The binder covers a patch of loops on an alpha-galactosidase from Bifidobacteriaceae. Large tryptophan rings lie there among polar side chains and accessible backbone groups, offering both nonpolar surface and hydrogen-bonding partners. Structures and binding outcomes throughout are predicted by computation, and none has been measured at the bench.

Target sequence: MPPEMIGAHVGPSPAHSTARATGLSYRAAISLEGCSGFEWNILECTDEELAVLKSFVALYKELRGLLHTGRVMHADFKDPSLRARGVVNAERTHAVWVVATVDNIRDWLAERLPVTGLDSDRTYRVRMRGEIGESHWGWVTPQWLTAAQSDGGFVVPGRLLANIGLQLPNLWPMQAIVLEFEAL

Starting binder, a three-helix minibinder of 63 residues: SAADAQIRQLRAKADAGEFTELMLRGMKNHIQHLRVDNGGTLTAAHKQELLDIVDEATERARQ

A model of the two together, with the target as the first chain:
Amino acid sequence: MPPEMIGAHVGPSPAHSTARATGLSYRAAISLEGCSGFEWNILECTDEELAVLKSFVALYKELRGLLHTGRVMHADFKDPSLRARGVVNAERTHAVWVVATVDNIRDWLAERLPVTGLDSDRTYRVRMRGEIGESHWGWVTPQWLTAAQSDGGFVVPGRLLANIGLQLPNLWPMQAIVLEFEAL
Amino acid sequence: SAADAQIRQLRAKADAGEFTELMLRGMKNHIQHLRVDNGGTLTAAHKQELLDIVDEATERARQ
């Protein structure tokens, strides 16, 4: 564990409400936003959950410089169940956005994430970071998101990220995704 | 329409056996909470068709 995460508290997982409880991936993603303590009941973790926790710690170590020093961006949505927060470095060459749902999405036509704070004249590679574990959404995966999960990522101009945005999948309740943006 | 296209995509994936029972439960919960008509872009008929597809696929997954 990184030293700044040593204070993470072990708490009980809800015993029979995993569909309503914060999953490991959601809790990991949210902890990136605040660099706050990560609470998990280690005594109740499966081997698979421990493997995800290890991969998440590696991701945090990779991103902590950005997360501690970057400028915070927010996105507003019509649906109050949907939230997104980003952090962008001073050079606008690296950003991380967390998109999360805290309740049921009500409109089947999902909203777009306006990715602000980047440089309109640069081209970026977008990757969905999977080190938080699995995240779930409906049966439609936007093509950019499929690409963002591939080795090459999704390549897109900063102008389109800000002005058009990224079509979000219909995330299930208590789900989150982590998107990383790197200038080419 | 965009709703019709998504319904066709759901049915195609369901017929191909792409969904686990867990995925079908999550999709059913999602569809059940969608706004229709006055509060959304989905008609009640579209919503019911989506539910029927998921229910049929769920029954197949249990066999």
């Amino acid at each position: 564990m990184p030293p700044e995460m040593i204070g993470a508290h072990v708490g009980p997982s809800p015993a029979h409400s995993t569909a309503r409880a914060t999953g490991l991936s959601y809790r990991a993603a949210i902890s990136l936003e605040g660099c706050s303590g990560f609470e998990w009941n280690i005594l109740e973790c499966t081997d698979e959950e421990l493997a995800v926790l290890k991969s998440f710690v590696a991701l945090y170590k990779e991103l902590r410089g950005l997360l501690h020093t970057g400028r915070v961006m927010h996105a507003d949505f019509k649906d109050p169940s949907l939230r997104a927060r980003g952090v962008v470095n001073a050079e606008r060459t690296h950003a991380v956005w967390v998109v999360a749902t805290v309740d049921n999405i009500r409109d089947w036509l999902a909203e777009r994430l306006p990715v602000t704070g980047l440089d309109s004249d640069r081209t970026y590679r977008v990757r969905m970071r999977g080190e938080i574990g699995e995240s779930h959404w409906g049966w439609v995966t936007p093509q950019w998101l499929t690409a963002a999960q591939s080795d090459g990522g999704f390549v897109v101009p900063g102008r389109l990220l800000a002005n058009i945005g990224l079509q979000l999948p219909n995330l299930w309740p208590m789900q989150a995704i982590v998107l990383e943006f790197e200038a080419l | 329409s965009a709703a019709d296209a998504q319904i066709r995509q759901l049915r195609a994936k369901a017929d191909a056996g792409e969904f686990t029972e867990l995925m079908l439960r999550g999709m059913k919960n999602h569809i059940q909470h969608l706004r229709v008509d006055n509060g959304g872009t989905l008609t009640a008929a579209h919503k019911q068709e989506l539910l029927d597809i998921v229910d049929e696929a769920t029954e197949r997954a249990r066999q």

The patch takes in target residues Asn104 to Leu109, His136 to Val140 and Asn170 to Pro173. Each candidate is built on, and compared with, the current lead, which at first is the starting binder.

## Candidate 1: M27A

M27A, in the binder's second helix, underperforms the starting design in silico and is set aside. Met27 rests against the target's Trp139, and alanine still reaches that ring. A methyl group offers much less surface than methionine's long, pliable chain, however, so thinner packing is the likely cost.

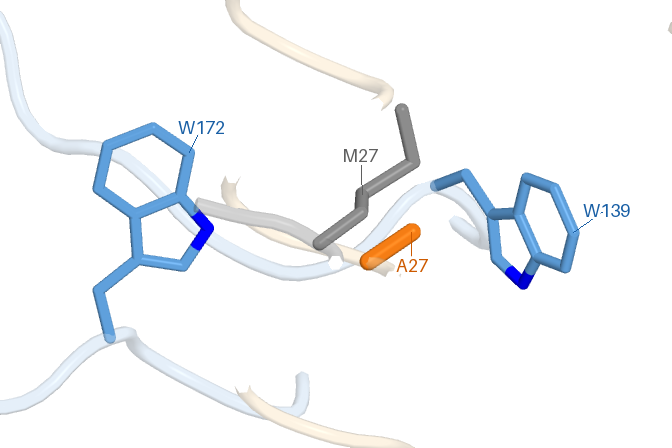
M27A beside target Trp139 and Trp172, with the old side chain in gray, the new one in orange and target residues in blue. These views use one predicted model apiece and draw its polar contacts as dashes; the discussion ignores those that don't recur across predictions.

## Candidate 2: Q6A

With Q6A in the first helix, the binder underperforms in silico. Gln6 lies against target Trp108 and Val140 and has a backbone hydrogen bond to Trp139. Alanine keeps that bond and touches both tryptophans, but loses Val140. Binder Ala2, Ala3 and Thr41 also lose their contacts with Trp108, suggesting that the longer glutamine helps seat this end of the binder.

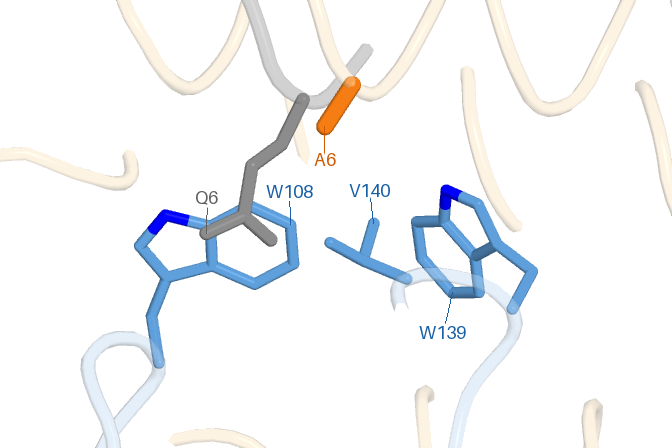
Q6A with target Trp108, Trp139 and Val140.

## Candidate 3: G26V

G26V, in the second helix, underperforms by a wide margin in silico. Gly26 only grazes the target's Trp172, and with valine the complex can no longer be placed reliably. Glycine may permit a close approach that a branched side chain obstructs, although there is no dependable structure to confirm a clash.

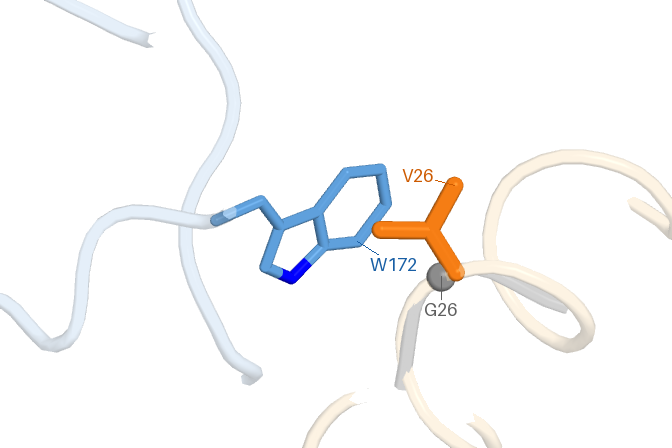
G26V laid onto the earlier design's pose, near target Trp172.

## Candidate 4: A2V

A2V, near the start of the first helix, performs on a par with the current lead in silico and is not retained. Ala2 touches target Trp108, whereas valine meets the neighboring Leu109, exchanging one nonpolar partner for another. The hydrogen bond from binder Thr41 to Trp108 disappears without an evident net penalty.

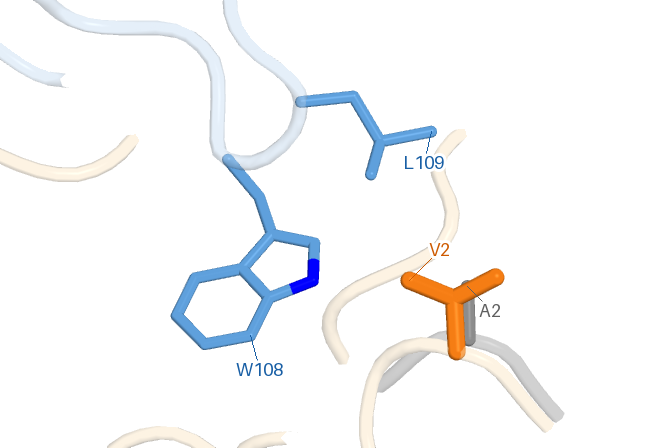
A2V with target Trp108 and Leu109.

## Candidate 5: H33K

The second-helix substitution H33K underperforms severely in silico. His33 lies against target Asn104 and has a backbone hydrogen bond to Arg106; the lysine variant yields no trustworthy binding geometry. Replacing a compact ring with a flexible, positively charged chain could spoil the fit against Asn104 and bring repulsion from Arg106.

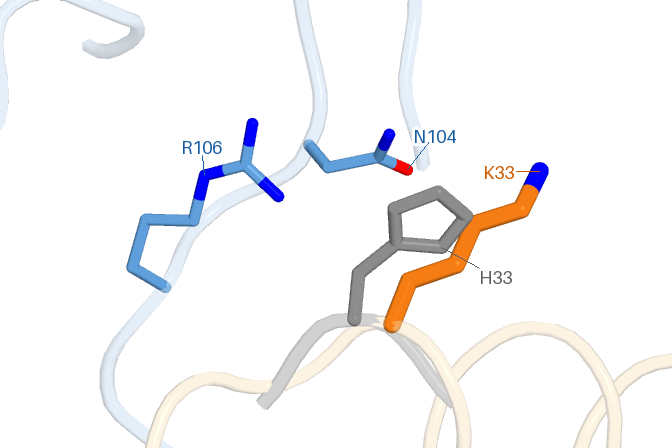
H33K with target Asn104 and Arg106.

## Candidate 6: L10E

Introducing L10E into the first helix makes the binder underperform heavily in silico. Leu10 is one of the nonpolar side chains gathered around target Trp139, and with glutamate the predicted arrangement becomes uncertain. A carboxylate in that setting would probably have to shed water without gaining a compensating partner.

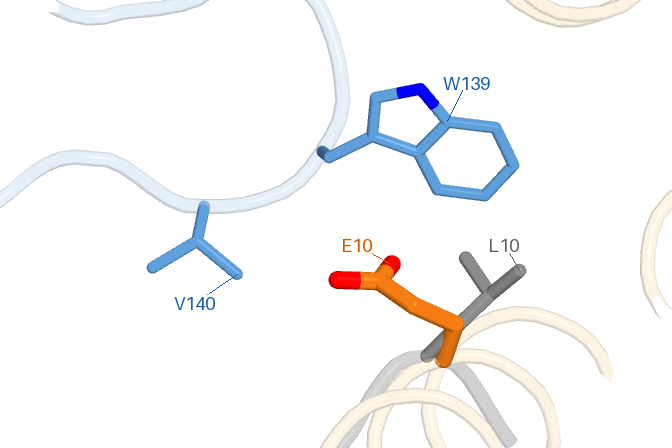
L10E with target Trp139 and Val140.

## Candidate 7: F19Y and M27A

F19Y, in the loop after the first helix, combined with M27A in the second, underperforms drastically in silico. Phe19 and Met27 both press on target Trp139, and the double variant has no reliable docked structure. M27A alone is less damaging, which suggests that tyrosine's hydroxyl adds to the harm, at least in this combination. F19Y is not tested by itself.

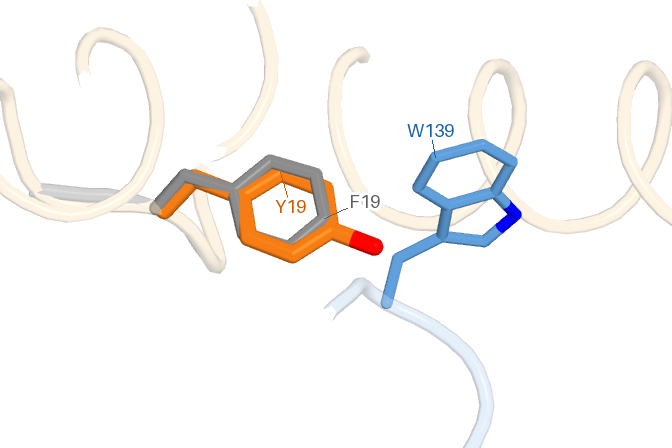
F19Y laid onto the earlier design's pose, beside target Trp139.

## Candidate 8: Q9F

In silico, the first-helix substitution Q9F neither outperforms nor underperforms the current lead, which stays in place. Gln9 just brushes target Trp139 and Val140, while phenylalanine settles against Val140. Meanwhile, binder Lys13 loses its hydrogen bond to the Trp139 backbone, so the gain and loss may cancel.

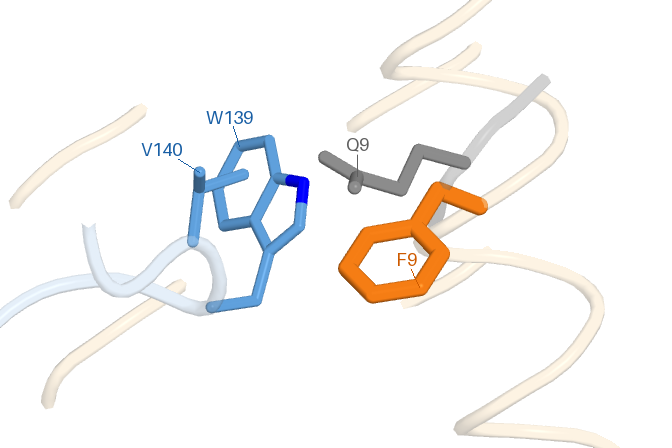
Q9F with target Trp139 and Val140.

## Candidate 9: H30Q and T41G

H30Q in the second helix, together with T41G in the following loop, outperforms the starting design in silico. Both are carried forward in the new lead. Where His30 simply leans on target Asn170, glutamine forms a hydrogen bond to that residue's backbone, a task suited to its flexible amide. Gly41 gives up threonine's hydrogen bond to target Trp108 and scarcely contacts it. The new bond or a more pliant loop could account for the gain, but the two substitutions cannot be credited separately.

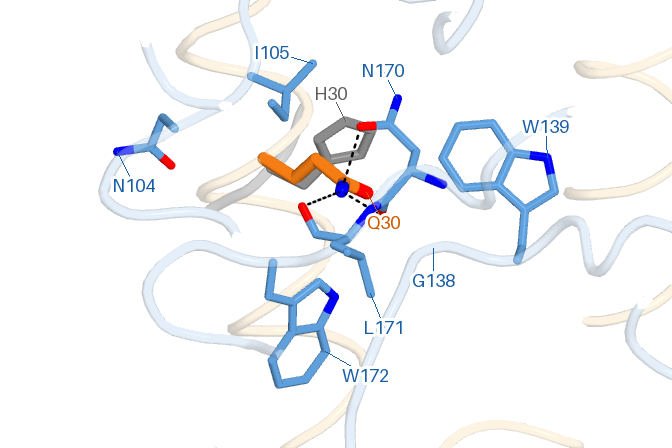
H30Q among target Asn104, Ile105, Gly138, Trp139, Asn170, Leu171 and Trp172.

## Candidate 10: L22R

L22R, early in the second helix, matches the current lead in silico and is not adopted. Leu22 makes only glancing contact with target Trp172, while the longer arginine reaches target Thr18. This position probably lies at the rim of the interface, where a charge can remain in water and an added contact is worth little.

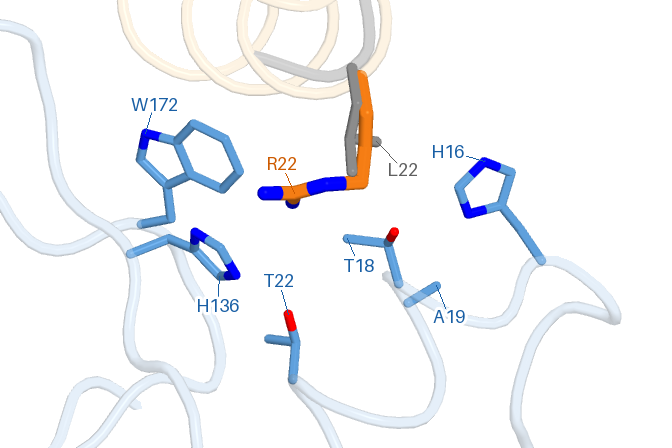
L22R with target His16, Thr18, Ala19, Thr22, His136 and Trp172.

## Candidate 11: L34E and L50M

Pairing L34E, in the loop after the second helix, with L50M in the third gives a candidate that underperforms sharply in silico. In the current lead, Leu34 meets target Trp108 and Leu50 meets Trp139; the variant finds no convincing placement. Glutamate is the likelier culprit, since it puts a negative charge against an aromatic ring and near target Asp107, but neither change is tested alone.

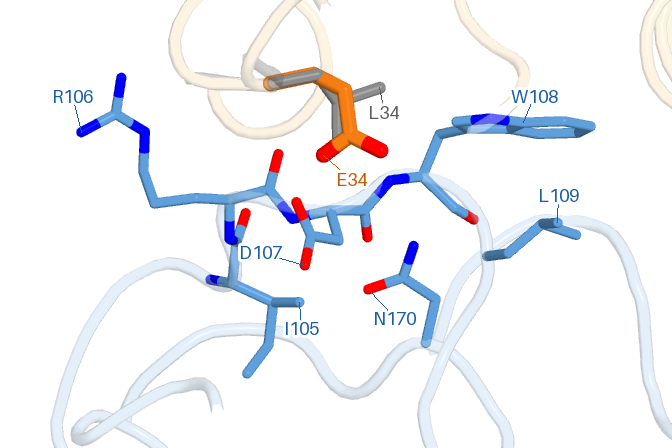
L34E laid onto the earlier design's pose, with target Ile105, Arg106, Asp107, Trp108, Leu109 and Asn170.

## Candidate 12: A2Y

A2Y, in the first helix, leaves performance in silico essentially unchanged and is not kept. Tyrosine preserves alanine's contact with target Trp108 and extends to Leu109, and binder Leu50 now touches Trp108 too. The extra contacts bring no clear benefit. As with valine, the result suggests a tolerant position at the edge of the site.

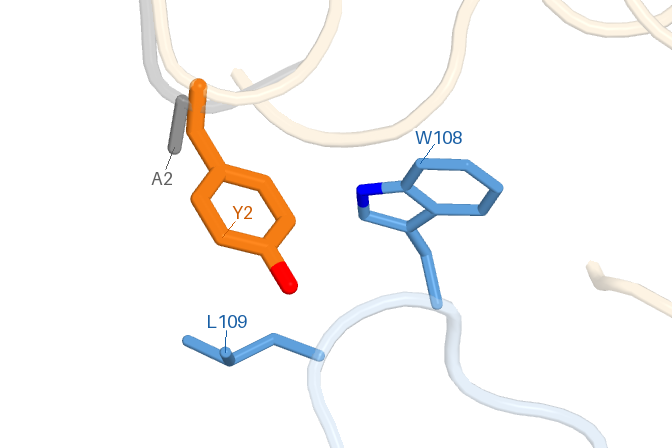
A2Y with target Trp108 and Leu109.

## Candidate 13: F19I and R35E

The two loop substitutions F19I and R35E together underperform in silico. Isoleucine fails to sustain the contact that Phe19 makes with target Trp139. Glutamate retains Arg35's packing and backbone-to-backbone hydrogen bond with target Arg106, and removes the like-charge pairing there, but turns a salt bridge with target Asp107 into a repulsive encounter.

New contacts from binder Met23 to Trp172, Asn38 to Asp107 and Gly40 to Trp108 do not make up the difference. The lost aromatic packing, the reversed charge or both may be responsible.

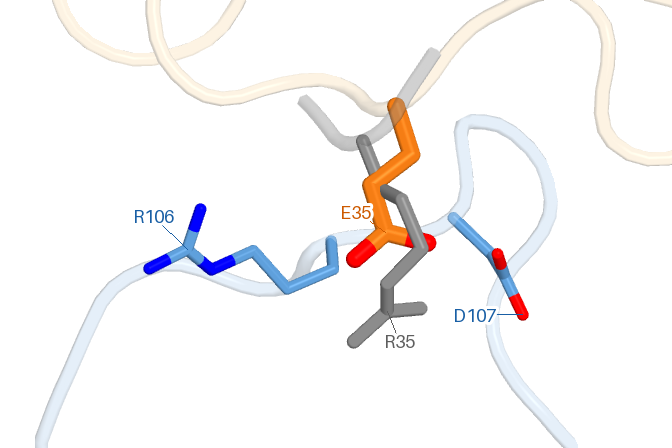
R35E with target Arg106 and Asp107.

## Candidate 14: L34F

On its own, the loop substitution L34F outperforms the current lead in silico and is carried forward. Leucine touches target Trp108, whereas phenylalanine spans Asp107, Trp108 and Asn170. Binder Gly40 also gains a backbone hydrogen bond to Trp108. The broad, uncharged ring appears to fill the space between two target loops more completely, a reading consistent with the poor result of the pair containing L34E.

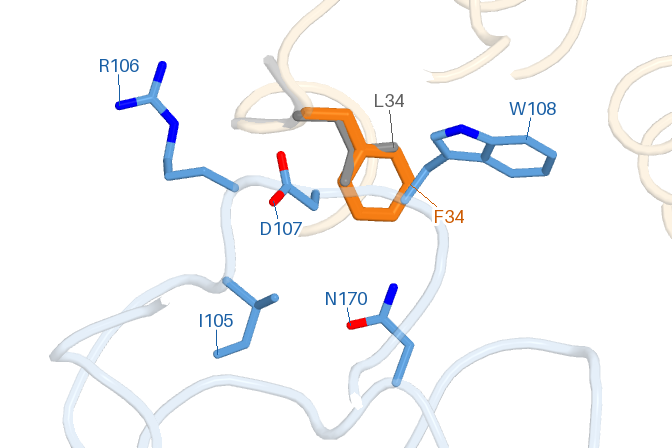
L34F with target Ile105, Arg106, Asp107, Trp108 and Asn170.

## Candidate 15: L10M

L10M, in the first helix, runs level with the current lead in silico, and leucine stays. Methionine lies against target Trp139 just as leucine does. Set beside the glutamate result, this implies that nonpolar character matters more here than exact shape.

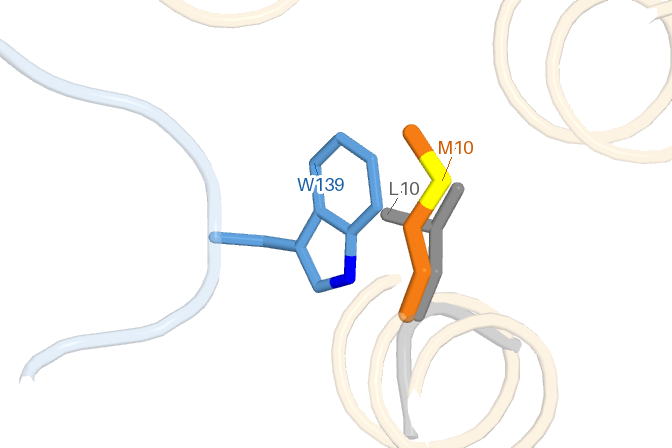
L10M beside target Trp139.

## Candidate 16: A3D and Q30Y

A3D in the first helix and Q30Y in the second jointly underperform by a large margin in silico. Aspartate replaces Ala3's packing on target Trp108 with a hydrogen bond. Gln30, which in the current lead bonds to the backbones of target Asn170 and Leu171, gives way to a tyrosine that hydrogen-bonds to Asn170 and touches Ile105, Gly138, Asn170 and Trp172.

Binder Leu22, Phe34 and Leu50 gain contacts with target His16, Ile105 and Trp108, respectively, while Gly40 loses its bond to Trp108. These contacts do not readily explain so large a drop. Crowding by tyrosine and partial burial of aspartate are both possible.

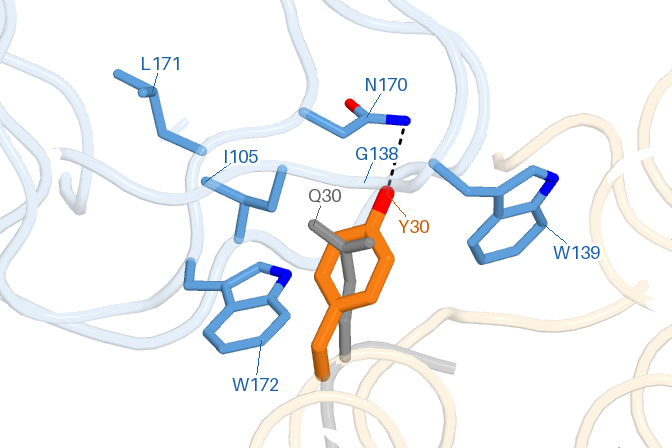
Q30Y among target Ile105, Gly138, Trp139, Asn170, Leu171 and Trp172.

## Candidate 17: L42D

L42D, in the loop before the third helix, underperforms in silico and is dropped. Leu42 rests on target Trp108, but aspartate keeps no persistent contact with the target. Binder Arg35, His46 and Lys47 pick up interactions with Trp108, while Gln6 and Gly40 lose theirs. The rearrangement apparently cannot replace leucine's nonpolar cover over the ring.

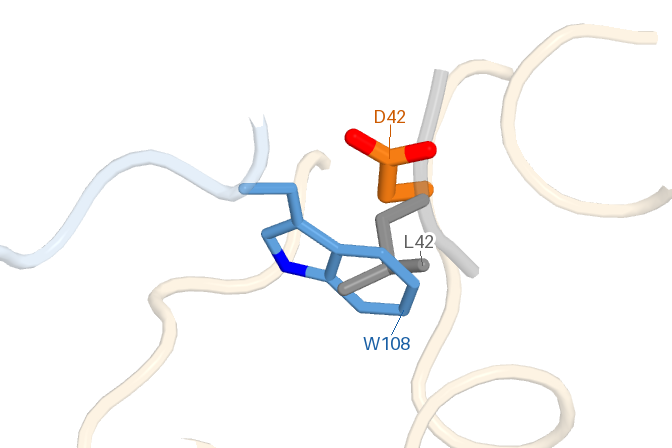
L42D beside target Trp108.

## What this surface asks of a binder

The best design is candidate 14, which carries H30Q, L34F and T41G. It outperforms the starting binder by a wide margin in silico, and its interface is predicted with confidence.

Final sequence: SAADAQIRQLRAKADAGEFTELMLRGMKNQIQHFRVDNGGGLTAAHKQELLDIVDEATERARQ

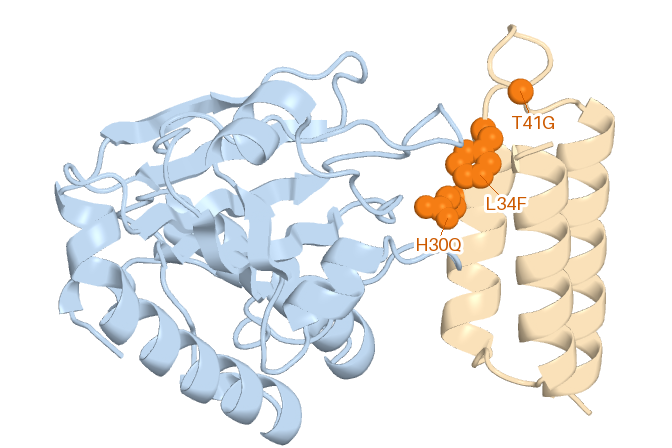
The whole final complex, with the target in pale blue, the binder in pale orange and side chains that differ from the start as orange spheres.

The predictions favor close, largely nonpolar packing around two target tryptophans. Trp139 is surrounded by binder Leu10, Phe19, Met27, Ile31 and Leu50. Position 10 accepts leucine or methionine, position 27 prefers methionine to alanine, and phenylalanine remains the best-supported choice at 19. At Trp108, the favored partners are an aromatic ring at binder position 34 and leucine at 42, with Gln6 bridging to target Val140.

Between these anchors, the models favor polar groups that meet the target's backbone. Binder Gln30, tested alongside Gly41, bonds to Asn170 and Leu171, while His33 and the main chain of Arg35 engage Arg106.

The changes to avoid, on these predictions, are acidic side chains at binder positions 10 and 42 and probably 34, a branched residue in place of Gly26, and lysine in place of His33. The pairs A3D with Q30Y and F19I with R35E are also disfavored. Larger side chains at positions 2, 9 and 22 are tolerated, but their new contacts bring no predicted advantage.